# Designing a minibinder against a PhoP family transcriptional regulator

The site considered here, on a PhoP family transcriptional regulator from Nocardioides, poses a problem of mixed chemistry. Basic side chains lie beside exposed aromatic and aliphatic ones, so a binder must bury nonpolar surface without leaving nearby charges unpartnered.

Target sequence, possibly a single domain of the protein: MLKVQDVRLDPHERKVWRGDREIRLSRKEFDLLHALMARAGLVVTRAELMEDVWDTTFWTSSKTIDVHLGWLRRKLDDDPRKPRLITTLRGHGLRFETSAETT

Starting binder, 94 residues: MSKVEKLKSLFEKIKEVSEKGGDEDELRLLLAEFLVVFYFFEDEVDDDDPDLKEIMKLMSENAHLFDKLFDKLFEKNMEKLFDLYDEYEKEKNQ

Predicted starting complex, target first:
């Protein structure tokens, strides 16, 4: 069980909660969230995410991540303009924040 | 029509419209539908599904076109994509 802020992720049961509310995710959304939460506080590159989530010896387009991130943020109620959970670091990657900062 | 047939048809239409210098609103709708149908298809099948691999290869071989169109059409505003996603999700859950 991973827990960062009020998000809990069970890798065995493949279940996710925000607070007390269970969140239904697609397989790829779950794998994306899992990859970020396992490395909470660290920057994960888009290349690392494509390899880890999509097994991308075949996929060269990183925009798949941006599409899935958009849906993931929407399902988590994480405002992309003022994110509290997942921050995009342009040119570097994504980070699951260890605290709900107001930046 | 199967989702893989729909995806191939949408891709060919995207290519055709893009090559003609097509209307931006038309391209946005086509790409949004492609991405939403792909999203539900990839969740519907196993990662080793041969049809999924075929579609992923198509996207990889045309990544420059997809990346350019996505940046142009959705980088600033994904609302159309979310609207179509909501429509597909409603129909799936009937």
């Amino acid at each position: 069980m991973l827990k960062v802020q009020d998000v809990r992720l069970d890798p065995h049961e493949r279940k996710v909660w925000r607070g007390d509310r269970e969140i239904r995710l697609s397989r790829k959304e779950f794998d994306l969230l899992h990859a970020l939460m396992a490395r909470a506080g660290l920057v994960v590159t888009r290349a690392e995410l494509m390899e880890d989530v999509w097994d991308t010896t075949f996929w060269t387009s990183s925009k798949t991540i941006d599409v899935h991130l958009g849906w993931l943020r929407r399902k988590l109620d994480d405002d992309p303009r003022k994110p509290r959970l997942i921050t995009t670091l342009r040119g570097h990657g994504l980070r699951f924040e260890t605290s709900a900062e107001t930046t | 029509m199967s989702k893989v047939e729909k995806l191939k048809s949408l891709f060919e239409k995207i290519k055709e419209v893009s090559e003609k210098g097509g209307d931006e609103d038309e391209l946005r709708l086509l790409l949004a539908e492609f991405l939403v149908v792909f999203y539900f298809f990839e969740d519907e099948v196993d990662d080793d599904d041969p049809d999924l691999k075929e579609i992923m290869k198509l996207m990889s071989e045309n990544a420059h076109l997809f990346d350019k169109l996505f940046d142009k059409l959705f980088e600033k505003n994904m609302e159309k994509l979310f609207d179509l996603y909501d429509e597909y999700e409603k129909e799936k859950n009937q």

All structures and effects on binding are computational predictions, not measurements. Each candidate makes two mutations in the running best, initially the starting binder, so neither mutation can be judged alone. Mutations always refer to the binder.

## The basic residues and aromatic flanks

The first candidate combines V45S and F70E. The backbone of binder V45 hydrogen-bonds to target R27, while binder F70 rests against target K63, D66 and V67. The pair is predicted to render the binder far less potent. No reliable bound arrangement emerges, perhaps because glutamate brings a negative charge against the target's nonpolar V67 and acidic D66.

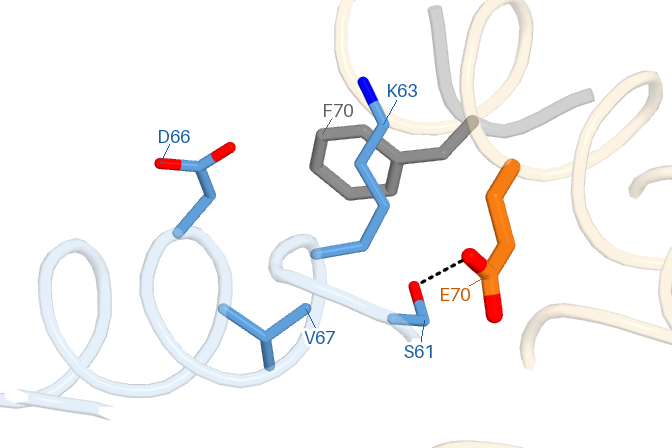
F70E beside target S61, K63, D66 and V67, with the old side chain gray, the new one orange and target residues blue. Throughout, dashed lines are the polar contacts of just the one model drawn; only those that persist from model to model count as bonds in the text.

Next come F38A and S60H. Binder F38 has no persistent target contact, and S60 only grazes the target loop at F58, W59 and T60. It would seem that the mutations lower predicted affinity. The histidine hydrogen-bonds to the backbone of target F58 and meets T60, but binder Y39 loses its bond to target K75. Removing F38 may weaken the binder's own packing.

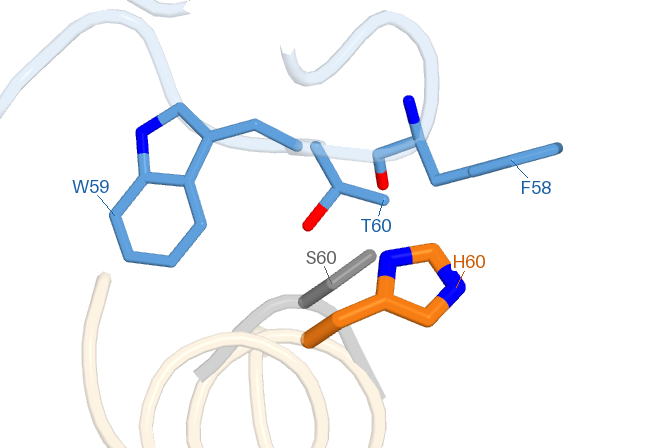
S60H with target F58, W59 and T60.

E42Y is paired with L81V. Binder E42 hydrogen-bonds to target W54 and H68, lies against K28 and binds R27 through its backbone; binder L81 touches target W71. Against the running best, this is predicted to be a much poorer binder. The tyrosine reaches target F58 but forfeits the W54 and H68 bonds, the valine nearly loses W71, and the pose moves. Aromatic contact seems a poor substitute for a carboxylate accepting bonds from ring NH groups.

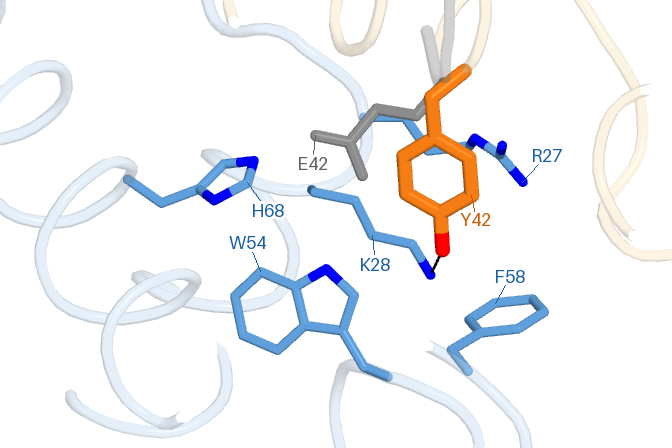
E42Y with target R27, K28, W54, F58 and H68.

Y39V and Y85T replace two tyrosines that touch target W71. Binder Y39 also contacts target S26 and H68 and hydrogen-bonds to E29 and K75. The prediction flags a possible affinity loss. Valine retains only H68 and W71, while threonine touches and hydrogen-bonds to W71. With both rings gone, target E29 and K75 may lack a partner.

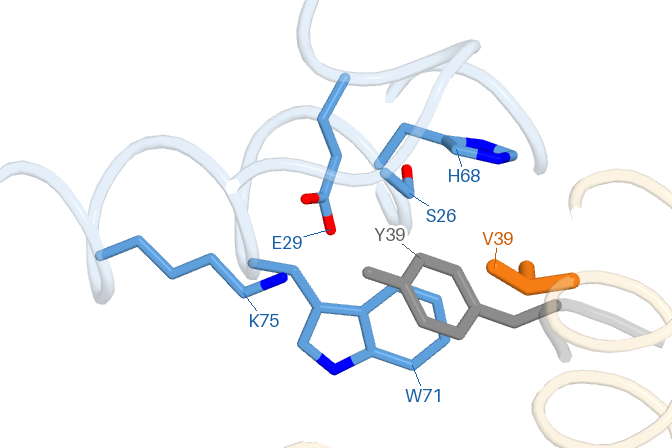
Y39V with target S26, E29, H68, W71 and K75.

Y39K and E42R replace the binder's hydrogen-bond partners for target E29 and K75, and for W54 and H68, respectively. In the model, they likely disfavor complex formation, and heavily. The binder finds no dependable pose, plausibly because two new cations face the target's R27, K28 and K75.

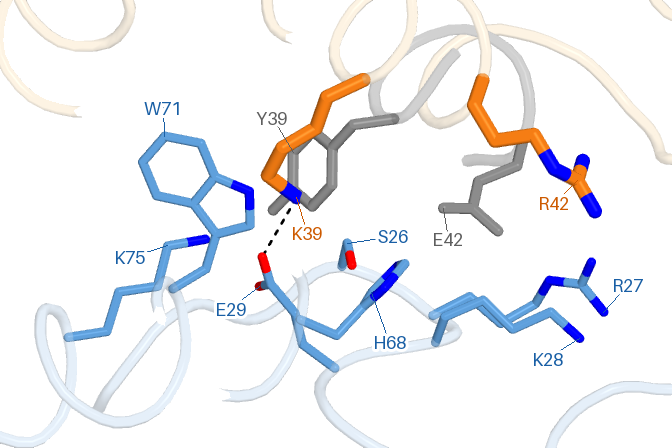
Y39K and E42R with target S26, R27, K28, E29, H68, W71 and K75.

## The binder loop and neighboring helices

V45E and D47N alter the loop after binder helix 2, where V45 binds target R27 through its backbone and D47 forms salt bridges with target R27 and K28. The variant is modelled to engage the target less strongly than the running best. E45 keeps the backbone bond, but N47 finds no lasting partner, and in a displaced pose binder Y39 leaves target E29 and K75. The lost salt bridges appear to go uncompensated.

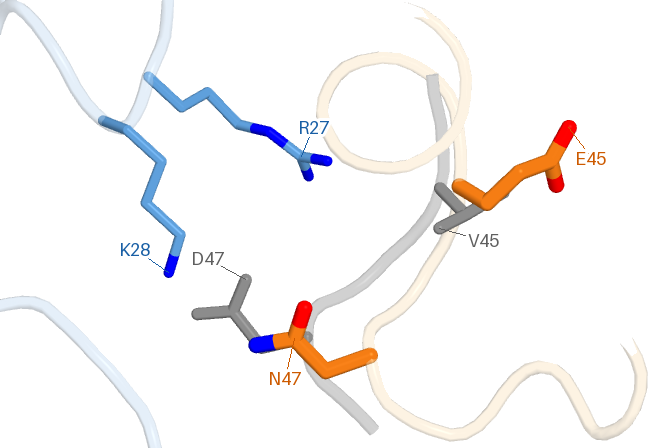
D47N and V45E with target R27 and K28.

E42I and S60K change the glutamate bonded to target W54 and H68 and the serine skimming the target's F58 to T60 loop. Together they render the binder much less potent in the prediction. No credible complex forms; isoleucine cannot accept the glutamate's hydrogen bonds, which may be part of the cause.

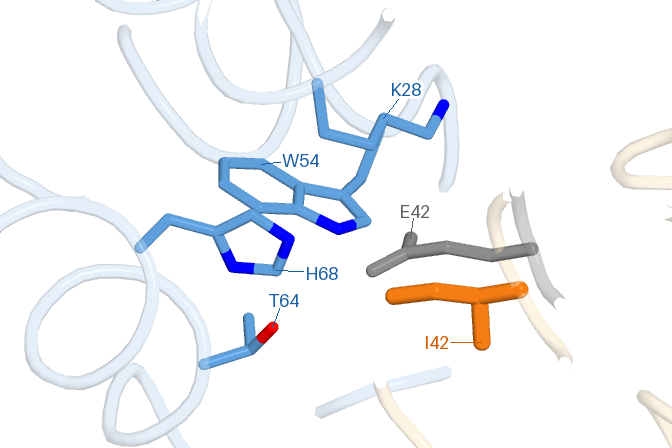
E42I with target K28, W54, T64 and H68.

Y39L and E42N again replace the helix 2 residues bonded to target E29, K75, W54 and H68. Computed affinity would seem to end up far lower. The model cannot place the binder with confidence. Leucine has no polar group, and asparagine may be too short and too weak an acceptor to replace glutamate.

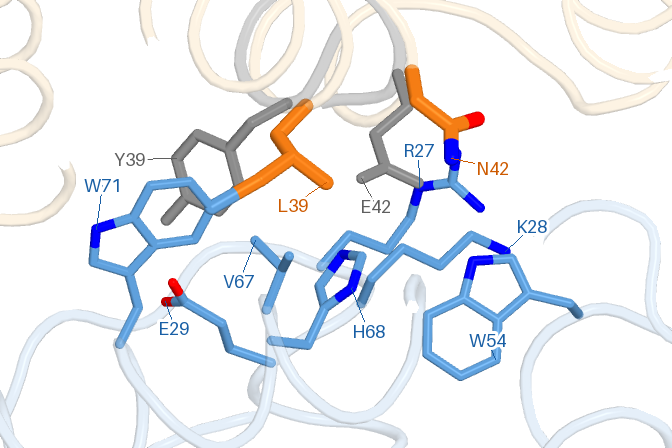
Y39L and E42N with target R27, K28, E29, W54, V67, H68 and W71.

D43N accompanies F70K. Binder D43 touches target S26 and holds R27 by a salt bridge and a bond to its backbone; binder F70 covers target K63, D66 and V67. The result is predicted to be a poorer binder than the running best. Both new residues make only glancing contact, and binder D71 loses its salt bridge to target K63. Losing charge pairing and nonpolar cover probably both contribute.

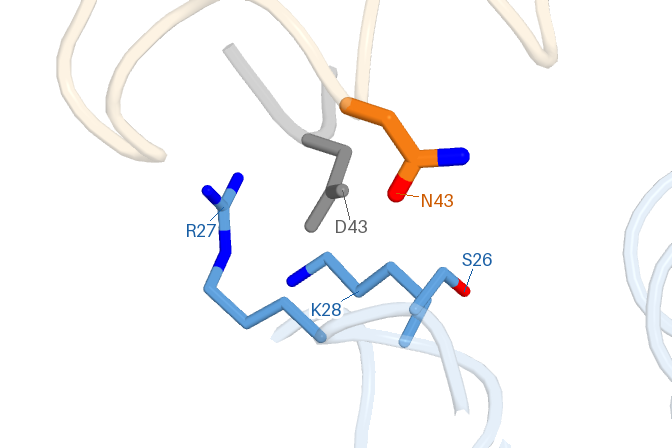
D43N with target S26, R27 and K28.

Y39G and D47N remove the tyrosine spanning target S26, E29, H68, W71 and K75, and the charge paired with target R27 and K28. The prediction flags a possible affinity gain, and this candidate becomes the running best. G39 scarcely touches the target, but N47 now hydrogen-bonds to target K28, D55 and the V53 backbone and lies against W54. Binder D46 forms a salt bridge with target R27, and binder Y85 bonds to target K75. Since D47N found no such partners alongside V45E with Y39 present, removing the ring may let the binder settle differently.

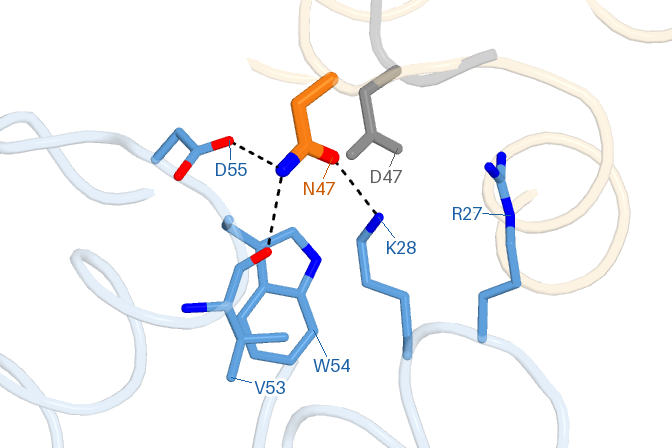
D47N with target R27, K28, V53, W54 and D55.

## Around target W54 and the adjoining loop

On this new background, E42A is joined by D67E. Binder E42 still bonds to target W54 and H68, while D67 bonds to target S61 and S62 and touches K63. The pair likely disfavors complex formation by a wide computed margin. Alanine merely brushes target K28, E67 loses S62, and binder D43 loses its salt bridge to target R27. Both sites may need an acid of the original length.

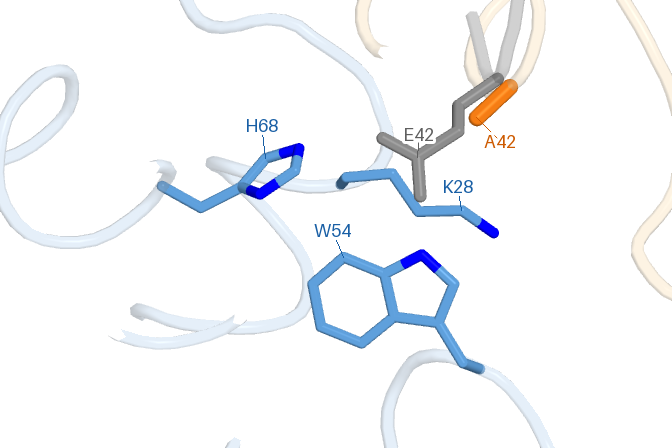
E42A with target K28, W54 and H68.

M56R and S60T lie in binder helix 3. M56 rests on target W54 and T60, and S60 hydrogen-bonds to the backbone of target W59. The variant is predicted to engage the target far less strongly than the running best. Both replacements barely reach the target, and binder D43 and D46 lose their salt bridges to target R27. A charged arginine probably suits the tryptophan surface less well than methionine.

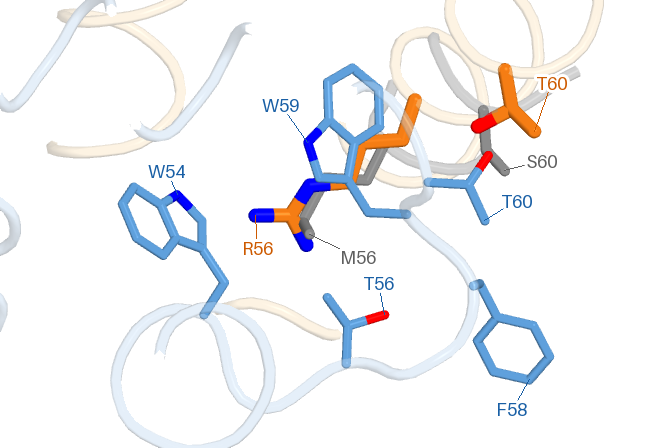
M56R and S60T with target W54, T56, F58, W59 and T60.

## Around target W71, K28 and K63

V36Y and Y85W enlarge two residues near target W71. Binder V36 hardly touches it, whereas Y85 lies against it and bonds to target K75. The mutations are expected to render the binder far less potent. Both new rings contact W71, but the pose changes, the K75 bond disappears and binder E42 releases target W54 and H68. The added bulk seems to pry the binder out of register.

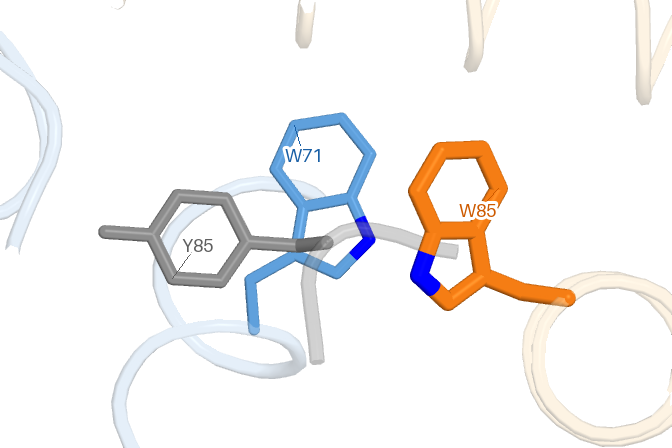
Y85W with target W71, the old binder laid onto the new pose.

N47K and D67Y replace the binder's partners for target K28, V53 and D55, and for S61 and S62, respectively. It would seem that predicted affinity falls steeply. No trustworthy pose remains. Lysine may repel target K28, and tyrosine may be too large for the aspartate's place.

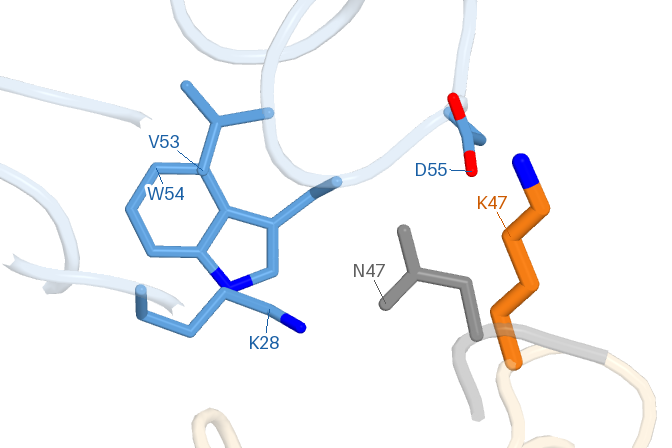
N47K with target K28, V53, W54 and D55, the variant laid onto the earlier design's pose.

D43Y and F70D change the aspartate holding target R27 and the ring over target K63, D66 and V67. Against the running best, the model predicts a far poorer binder. It yields no settled complex, consistent with R27 losing a counter-charge and an acid landing beside target D66 and V67.

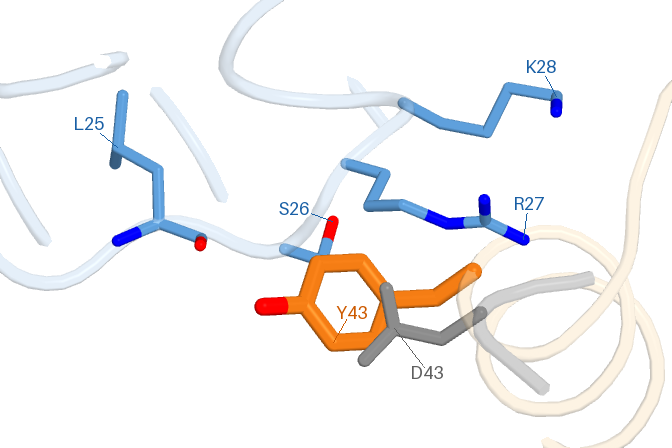
D43Y with target L25, S26, R27 and K28, the variant laid onto the earlier design's pose.

L35F and F70Y concern two residues that both touch target V67, with binder F70 also meeting K63 and D66. The calculation flags a possible affinity gain, and both mutations are carried forward. The new residues keep the same partners, and binder A63 now touches target S61. The contacts do not clearly explain the gain, though larger side chains may cover V67 more fully.

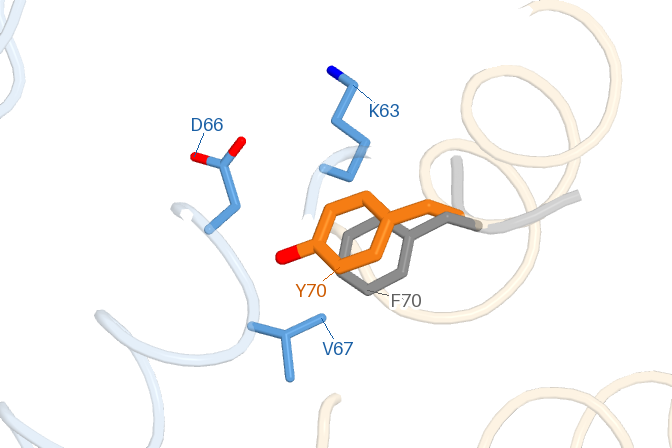
F70Y with target K63, D66 and V67.

G39Y restores the tyrosine where glycine just grazes target W71, while M78I replaces a methionine lying on target G70. The prediction is that they likely disfavor complex formation, and strongly. Y39 recovers its original contacts, but I78 has no consistent partner and binder A63 leaves target S61. The branched isoleucine may fail to reach G70, or Y39 may compete with binder Y85 for target E29 and K75.

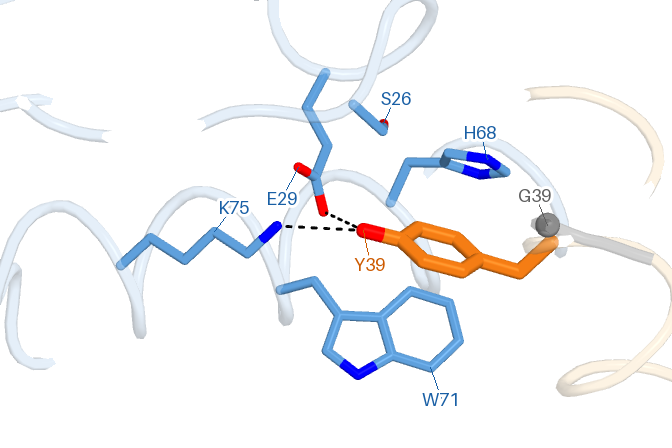
G39Y with target S26, E29, H68, W71 and K75.

K57R and S60G change a lysine without stable target contact and a serine lightly touching target F58 and T60. The variant is modelled to engage the target about as strongly as the running best, which is retained. R57 meets target F58, and binder G60 and M56 make backbone bonds to target T60, but these peripheral contacts apparently add little net benefit.

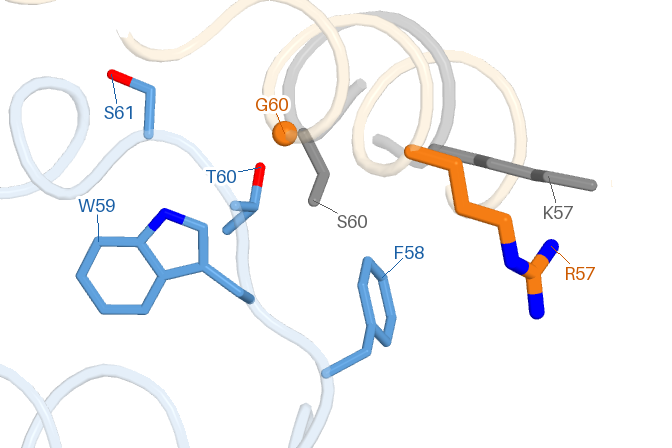
S60G and K57R with target F58, W59, T60 and S61.

## The resulting interface

The best design carries L35F, Y39G, D47N and F70Y. Its interface is confidently modelled, and it is predicted to bind far better than the starting binder.

Final sequence: MSKVEKLKSLFEKIKEVSEKGGDEDELRLLLAEFFVVFGFFEDEVDNDDPDLKEIMKLMSENAHLFDKLYDKLFEKNMEKLFDLYDEYEKEKNQ

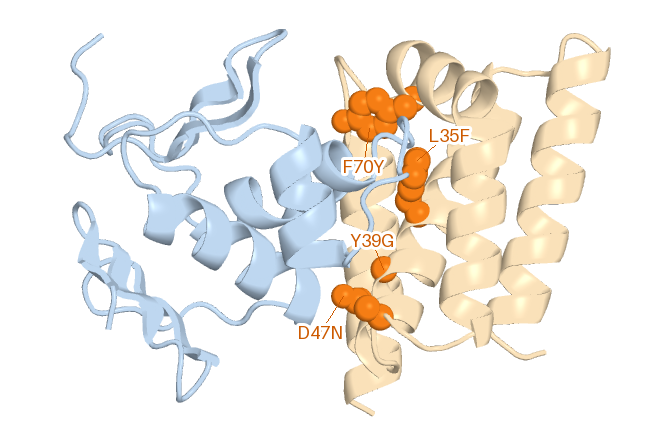
The final complex, with the target pale blue, the binder pale orange and side chains that differ from the start as orange spheres.

The predictions favor a polar anchor of binder E42 against target W54 and H68, acidic D43 and D46 at target R27, and N47 between target K28 and D55, the last in combination with glycine at binder position 39. Binder D67 serves target S61, while binder D71 and D86 pair with target K63 and R74.

They also favor nonpolar cover: aromatic binder residues 35 and 70 over target V67, methionines 56 and 78 on target W54 and G70, and binder F82 and Y85 on target W71, with the tyrosine hydroxyl reaching target E29 and K75.

Although paired mutations leave individual blame uncertain, the predictions argue against replacing binder E42, charging position 70, adding cations near target R27 and K28, or crowding target W71. New contacts appear to be worth little when they displace the established ones.